# A helical minibinder against a UpxY family transcription antiterminator

The site on this UpxY family transcription antiterminator posed a mixed chemical problem. Its loops, strands and helices carried charged, polar and nonpolar groups close together, and a binder covering such a surface must make up for the water it strips from the polar ones. All structures and binding effects described here were computed, and none was measured.

Target sequence: MPHKWYAIYTRSRYEKRVEKFLREKEVEVYLPLMRVFRRWSDRMKRVEVPLFNSYLFVRTHPSDQRHYYNILQTPGVVRFITFEGQPVPVPDHQIDALQRLSAEGYDLEPADKPLTPGTPVEIKQGPLKGIRGEVLSAGTNKFLIIQIDSLDKSIQVKIPPALVEPTKEV

Starting binder sequence: NKRKKIIIKLMEELYDIYMEYVFKIWELQDKSEDEDNIEFLDELFQFGKDIYIKIYDFLKALLNQ

In silico complex, binder last:
């Protein structure tokens, strides 16, 4: 089977340590971060903290018991996120979107699941071309929403309104 | 089928029990000031994780039959 992205649950405040341990074992891992300001001495310092407490993503195929146990035995890892007893893949395009948005300097933020669906959109140009999601407007601001259903979590990213166009495709 | 639904239900209940065990271990570690106790609780966490994995894997194998 091909490798896919899966979410794992970790001990709180161990996400960066778990990411490091997994990388040392050559496991492909992604820990989404958000930028926040923290007081440091008598200054404000920008720091990166986990976007979702206790979650990170690994690219693997857990039907291979060697890969499965290697990840599970990592200190601070609790389990894979499962549905009906099986690890649930996260669609590659969602992880790709988060990684590309961060690489282009956009701030990822956790969001509540919207009460009403947003407008389906696609980014049509530039280094983010092809990213799809739903857009919600709040005043003059537009927010791209990415929902990761297996975790019941949503991410919002403030985007320039001109970057997105409505799409007929879901 | 009825057997598959029972197995899935047991896997969900196993998960709930395991998470309660894990959270209790971490709660006890957060209250402890003794490094030997913290290490012992880490050993209990790893032991409980190993047991959970074995039971989970058994149930998963039954589910796939």
């Amino acid at each position: 089977m091909p490798h896919k992205w899966y979410a794992i649950y970790t001990r709180s405040r161990y996400e960066k340590r778990v990411e490091k341990f997994l990388r040392e074992k050559e496991v492909e891992v992604y820990l989404p971060l958000m930028r926040v300001f923290r007081r440091w001495s008598d200054r404000m310092k920008r720091v990166e903290v986990p976007l979702f407490n206790s979650y990170l993503f690994v690219r693997t195929h857990p039907s291979d018991q060697r890969h499965y146990y290697n990840i599970l035995q990592t200190p601070g890892v609790v389990r894979f996120i499962t549905f009906e007893g099986q690890p649930v893949p996260v669609p590659d395009h969602q992880i790709d979107a988060l990684q590309r948005l961060s690489a282009e300097g956009y701030d990822l933020e956790p969001a509540d699941k919207p009460l009403t669906p947003g407008t389906p959109v696609e980014i049509k140009q530039g280094p983010l071309k092809g990213i799809r999601g739903e857009v919600l407007s709040a005043g003059t601001n537009k927010f791209l929403i990415i929902q990761i259903d297996s975790l019941d979590k949503s991410i919002q990213v403030k985007i320039p309104p001109a970057l997105v166009e409505p799409t007929k495709e879901v | 089928n009825k057997r598959k639904k029972i197995i899935i239900k047991l896997m969900e209940e196993l998960y709930d029990i395991y998470m309660e065990y894990v959270f209790k271990i971490w709660e006890l570690q957060d209250k402890s000031e003794d490094e030997d106790n913290i290490e012992f609780l880490d050993e209990l966490f790893q032991f409980g994780k190993d047991i959970y994995i074995k039971i989970y894997d058994f149930l998963k194998a039954l589910l796939n039959q």

The 65-residue starting binder had no reliably predicted position on the target. Each design was made from the best design so far, and its mutations were dropped unless stated otherwise. Target residues are labelled as such, and all others belong to the binder.

## The contact faces of both binder helices

The first design carried aspartate in place of Trp26, arginine in place of Asp30 and tyrosine in place of Ile53. Predicted affinity improved greatly, and a defined complex emerged. On the first helix, Asp26 lay against target Arg11 and Ser12, forming a salt bridge with the arginine and a hydrogen bond to the serine backbone. Arg30 rested against target Arg13 despite their like charges. On the second helix, Tyr53 contacted target Leu72 and hydrogen-bonded to the backbone of target Val78. A small acid plausibly suited the basic loop better than a bulky indole, although no mutation could be credited alone. All three were carried forward.

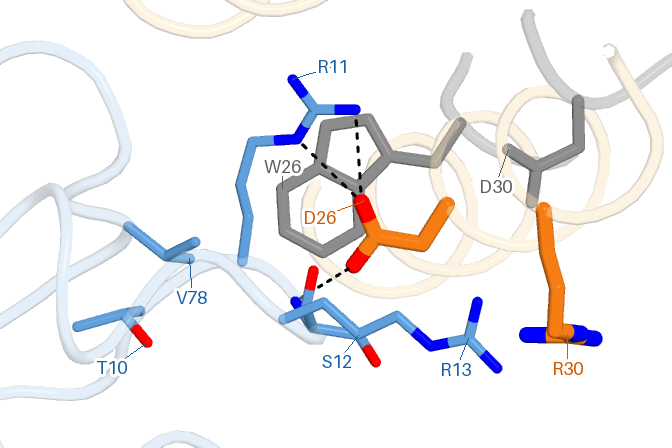
Aspartate in place of Trp26 and arginine in place of Asp30 near target Arg11, Ser12 and Arg13, with old side chains gray, new ones orange and target residues blue. Each close-up shows one of several predicted models, with close polar atoms joined by dashes; the text follows the consensus of the predictions, so the two can differ.

Leucine in place of Gln29, leucine in place of Phe45 and asparagine in place of Tyr53 were modelled together and appeared to impair binding severely. Gln29 had hydrogen-bonded to target Arg11 and Tyr14, while Phe45 had lain against target Arg11, Gly76 and Val78. Removing that amide along with two aromatic rings may explain why the binder could no longer be placed reliably.

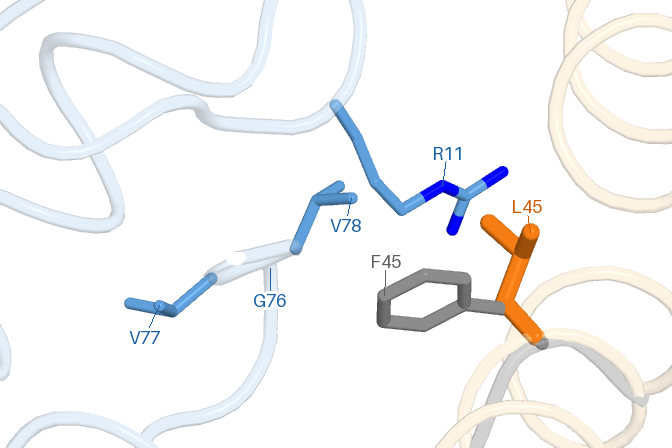
Leucine in place of Phe45, overlaid on the earlier pose, with target Arg11, Gly76 and Val78.

Versus the best design so far, a design with aspartate in place of Ile25, leucine in place of Asp42 and aspartate in place of Phe45 was predicted to be much the weaker binder. No dependable complex emerged. Ile25 had only grazed target Arg11, but Asp42 had formed a salt bridge with it and a hydrogen bond to target Tyr14. Leucine could supply neither, and Asp45 probably put a charge where nonpolar packing was needed.

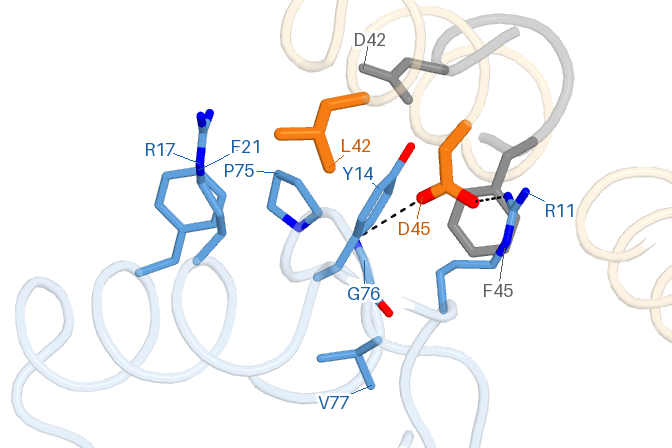
Leucine in place of Asp42 and aspartate in place of Phe45, with target Arg11, Tyr14 and Gly76.

## Around the target's Arg11 loop

With phenylalanine in place of Tyr15, histidine in place of Tyr18 and tyrosine in place of Asp26, the modelled binder seemed to bind far less strongly, and its position became uncertain. Tyr15 had hydrogen-bonded to target Arg79, and Tyr18 to the backbone of target Val78. Both hydroxyls were removed along with the charge of Asp26, so their contributions could not be separated.

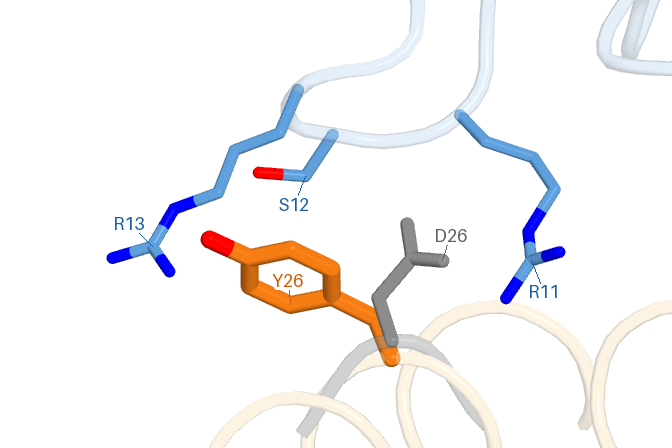
Tyrosine in place of Asp26, overlaid on the earlier pose, with target Arg11, Ser12 and Arg13.

Tryptophan in place of Asp26, glutamate in place of Gln29 and glutamate in place of Arg30 gave a large predicted impairment, with no well-defined complex. Although the glutamates added negative charge near target Arg11 and Arg13, they did not rescue a binder with the original tryptophan restored. The placement of an acid seemed to matter more than net charge.

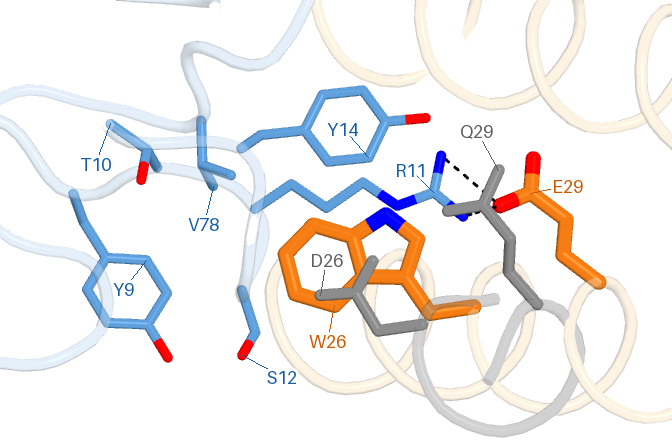
Tryptophan in place of Asp26 and glutamate in place of Gln29, with target Arg11, Ser12 and Tyr14.

The computed effect of phenylalanine in place of Asp26, tyrosine in place of Phe45 and leucine in place of Ile51 was sharply reduced target engagement, without a settled binding mode. Ile51 had made no consistent target contact. The other two mutations were likelier causes, since both altered side chains that had met target Arg11.

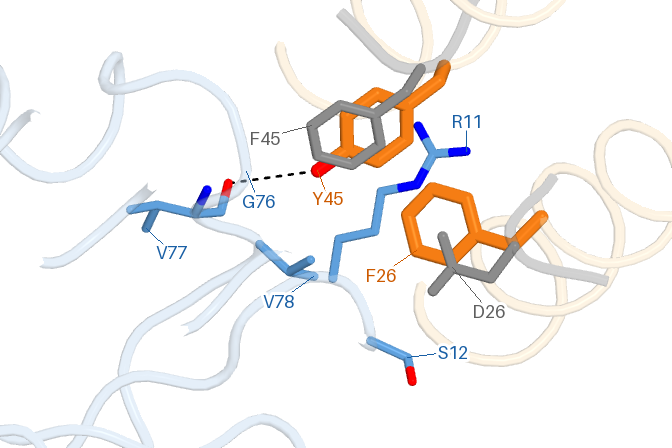
Tyrosine in place of Phe45 and phenylalanine in place of Asp26, with target Arg11, Ser12 and Val78.

Another design combined tyrosine in place of Asp26, serine in place of Asp42 and phenylalanine in place of Tyr56. Predicted affinity worsened greatly. Tyr56 had only brushed target Gly85, whereas the aspartates had held target Arg11 from both helices. Leaving its guanidinium group without these acidic partners probably explained the lack of a credible complex.

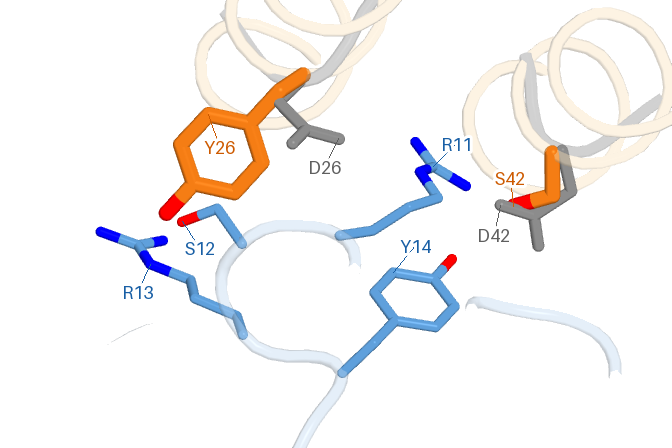
Tyrosine in place of Asp26 and serine in place of Asp42, overlaid on the earlier pose, with target Arg11, Ser12 and Tyr14.

## The target segment from Leu72 to Val78

Methionine in place of Tyr53 was modelled alone and appeared to impair binding. Methionine kept the contact with target Leu72 and, along with Asp57, reached target Tyr69, while the charge of Arg30 no longer sat close to target Arg13. However, the hydrogen bond to the backbone of target Val78 disappeared, suggesting that flexible nonpolar packing could not replace the tyrosine's ring and hydroxyl.

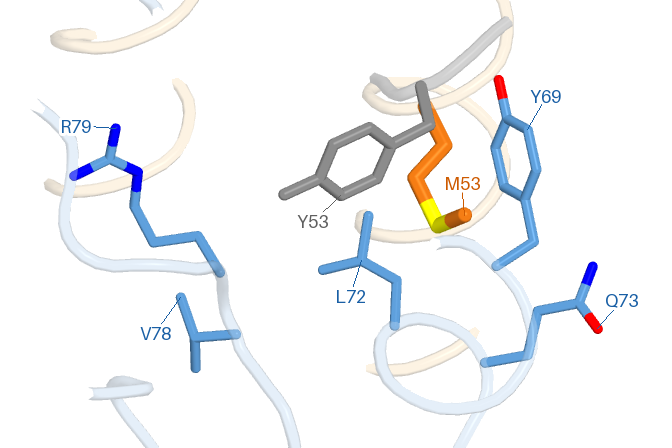
Methionine in place of Tyr53, with target Tyr69, Leu72 and Val78.

Against the best design so far, the design with glutamate in place of Gln46 was predicted to be the stronger binder. On the second helix, Gln46 had only skimmed target Gln73 and Pro75. Glu46 settled against the proline and hydrogen-bonded to the backbone of target Gly76, although Phe23 lost contact with target Tyr9. A carboxylate is a strong acceptor for a backbone NH, which may explain the gain. Glu46 was kept.

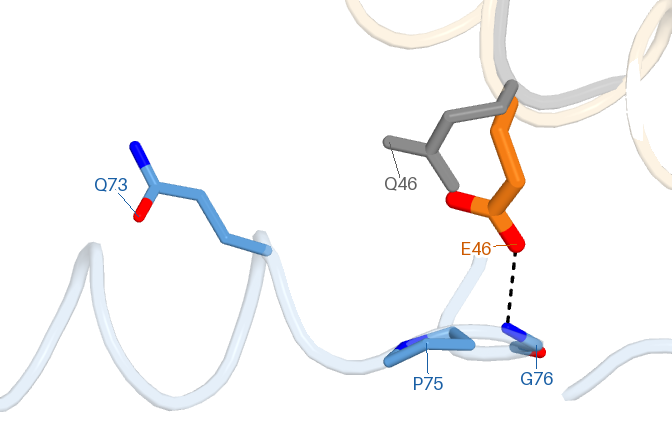
Glutamate in place of Gln46, with target Gln73, Pro75 and Gly76.

## The rim of the interface

With valine in place of Ile25, the modelled binder seemed to bind less strongly than the best design so far. Both side chains made only glancing contact with target Arg11, and Gln29 gained packing against target Tyr14. The contacts did not explain the loss.

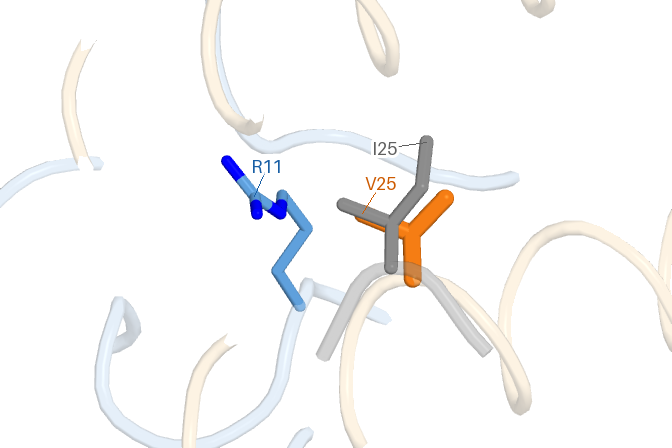
Valine in place of Ile25, with target Arg11.

Glutamate in place of Lys9, leucine in place of Tyr15 and alanine in place of Phe47 gave a predicted improvement, and all three were carried forward. Positions 9 and 47 had no persistent target contact before or after. Leu15 gave up the tyrosine's hydrogen bond to target Arg79 and scarcely reached that residue, while Phe23 regained contact with target Tyr9. The hydrogen bond thus seemed dispensable, but the gain could not be assigned to one mutation.

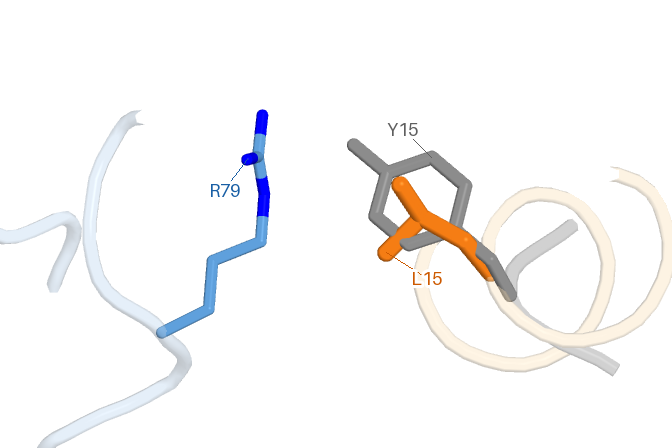
Leucine in place of Tyr15, with target Arg79.

## Target Arg11 and the backbone around target Val78

The computed effect of valine in place of Tyr18, glutamate in place of Asp42 and phenylalanine in place of Tyr53 was greatly reduced engagement, with no trustworthy placement. Both tyrosines had hydrogen-bonded to the backbone of target Val78, which neither new side chain could do. Glutamate preserved the charge at position 42, but its extra length may have fitted target Arg11 and Tyr14 poorly.

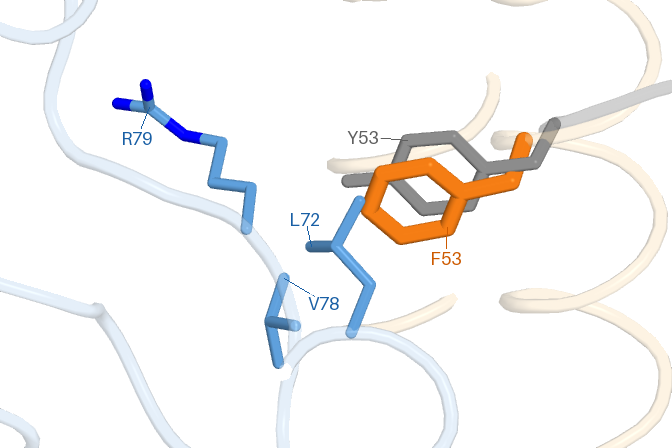
Phenylalanine in place of Tyr53, overlaid on the earlier pose, with target Leu72, Val78 and Arg79.

The next design had only methionine in place of Gln29. Predicted affinity fell steeply. Methionine, similar in size but lacking the amide, lost the hydrogen bond to target Arg11 and hardly met it. Packing of Asp26 against target Ser12 and of Arg30 against target Arg13 also vanished, suggesting that Gln29 had helped seat the first helix on the loop.

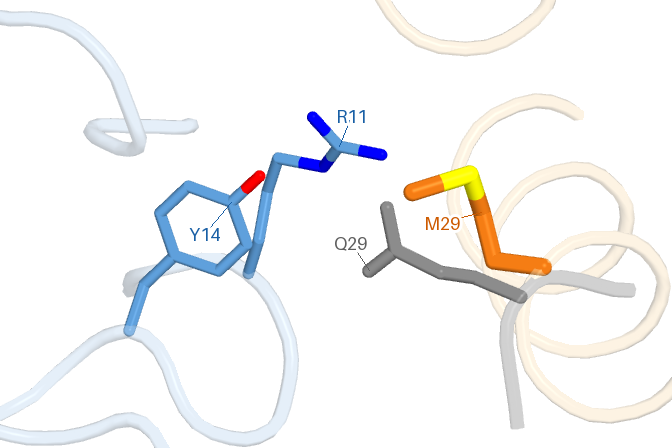
Methionine in place of Gln29, with target Arg11 and Tyr14.

Tryptophan in place of Leu15, phenylalanine in place of Gln29 and glutamine in place of Lys49 were modelled together and appeared to impair binding severely, leaving the complex unresolved. Lys49 had hydrogen-bonded to the backbone of target Leu72, Thr74 and Val77. An ammonium group suits such a cluster of carbonyls, and the shorter, neutral glutamine probably could not match it. Losing Gln29 or adding bulk at position 15 could also have been responsible.

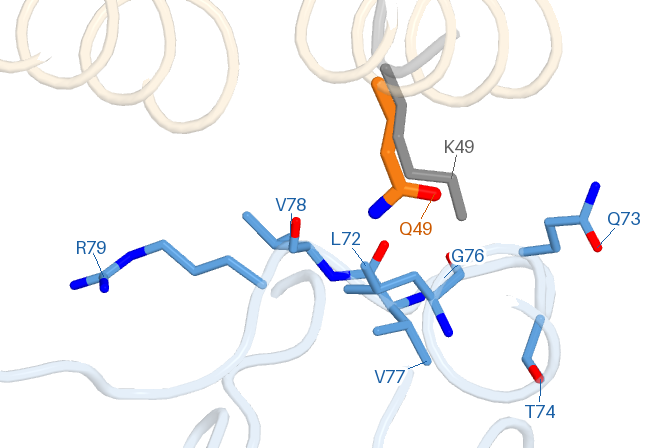
Glutamine in place of Lys49, overlaid on the earlier pose, with target Leu72, Thr74 and Val77.

Compared with the best design so far, a design with just tyrosine in place of Phe45 was predicted to be a far weaker binder. The ring still met target Arg11 and Val78 and gained a hydrogen bond to the backbone of target Val77. Leu15 also packed against target Arg79, and Tyr56 bonded to the backbone of target Gly85. However, the ring left target Gly76, Glu46 lost its hold on target Pro75 and Gly76, and Arg30 parted from target Arg13. Accommodating the hydroxyl apparently cost more than the new contacts returned.

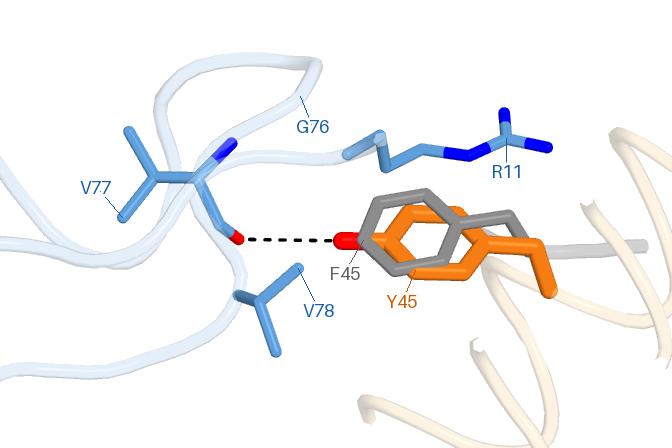
Tyrosine in place of Phe45, with target Arg11, Gly76, Val77 and Val78.

With phenylalanine in place of Asp26, leucine in place of Phe45 and isoleucine in place of Tyr53, the modelled binder seemed to bind much less strongly and had no clear orientation. These nonpolar side chains could reproduce neither the Asp26 salt bridge nor the hydrogen bonds to the backbone of target Ser12 and Val78. Hydrophobic surface alone appeared insufficient.

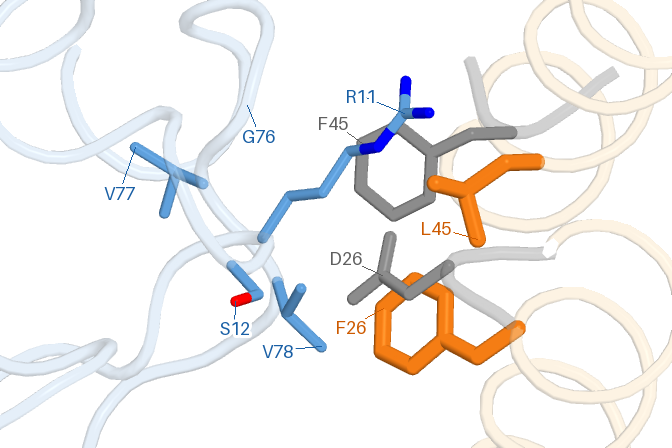
Phenylalanine in place of Asp26 and leucine in place of Phe45, with target Arg11, Ser12 and Val78.

Tryptophan in place of Leu15, lysine in place of Ile25 and isoleucine in place of Glu46 gave a large predicted impairment and no reliable complex. Leu15 and Ile25 had lightly touched target Arg79 and Arg11, respectively. Crowding by tryptophan, repulsion between lysine and arginine, and loss of the Glu46 hydrogen bond to target Gly76 were all possible causes.

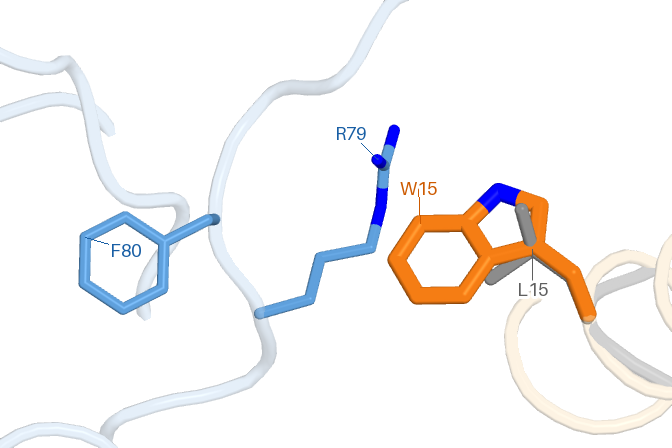
Tryptophan in place of Leu15, overlaid on the earlier pose, with target Arg79 and Phe80.

## The interface as a whole

The best design overall differed from the start by Glu9, Leu15, Asp26, Arg30, Glu46, Ala47 and Tyr53. It was predicted to bind far better than the starting binder, through a confidently modelled interface.

Final binder sequence: NKRKKIIIELMEELLDIYMEYVFKIDELQRKSEDEDNIEFLDELFEAGKDIYYKIYDFLKALLNQ

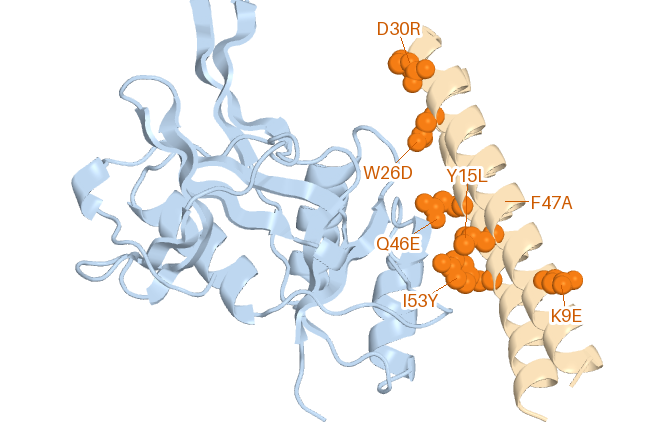
The final complex, with the target pale blue, the binder pale orange and side chains that differ from the start as orange spheres.

The predictions favored a binder that surrounded target Arg11 with well-placed oxygen atoms, from aspartates at positions 26 and 42 and glutamine at 29. They also favored side chains that paired with the target backbone: tyrosines at 18 and 53, glutamate at 46 and lysine at 49. Phenylalanine at 45 linked the two regions, while Met19, Val22 and Phe23, which were never varied, covered the patch formed by target Tyr9 and Val78.

Single mutations supported the choices at 29, 45, 46 and 53, as well as isoleucine over valine at 25, whereas those at 18, 26, 42 and 49 rested on contacts and combined mutations. The predictions argued against aromatic bulk at 26, an added hydroxyl at 45, and trading the central hydrogen-bonding side chains for nonpolar ones.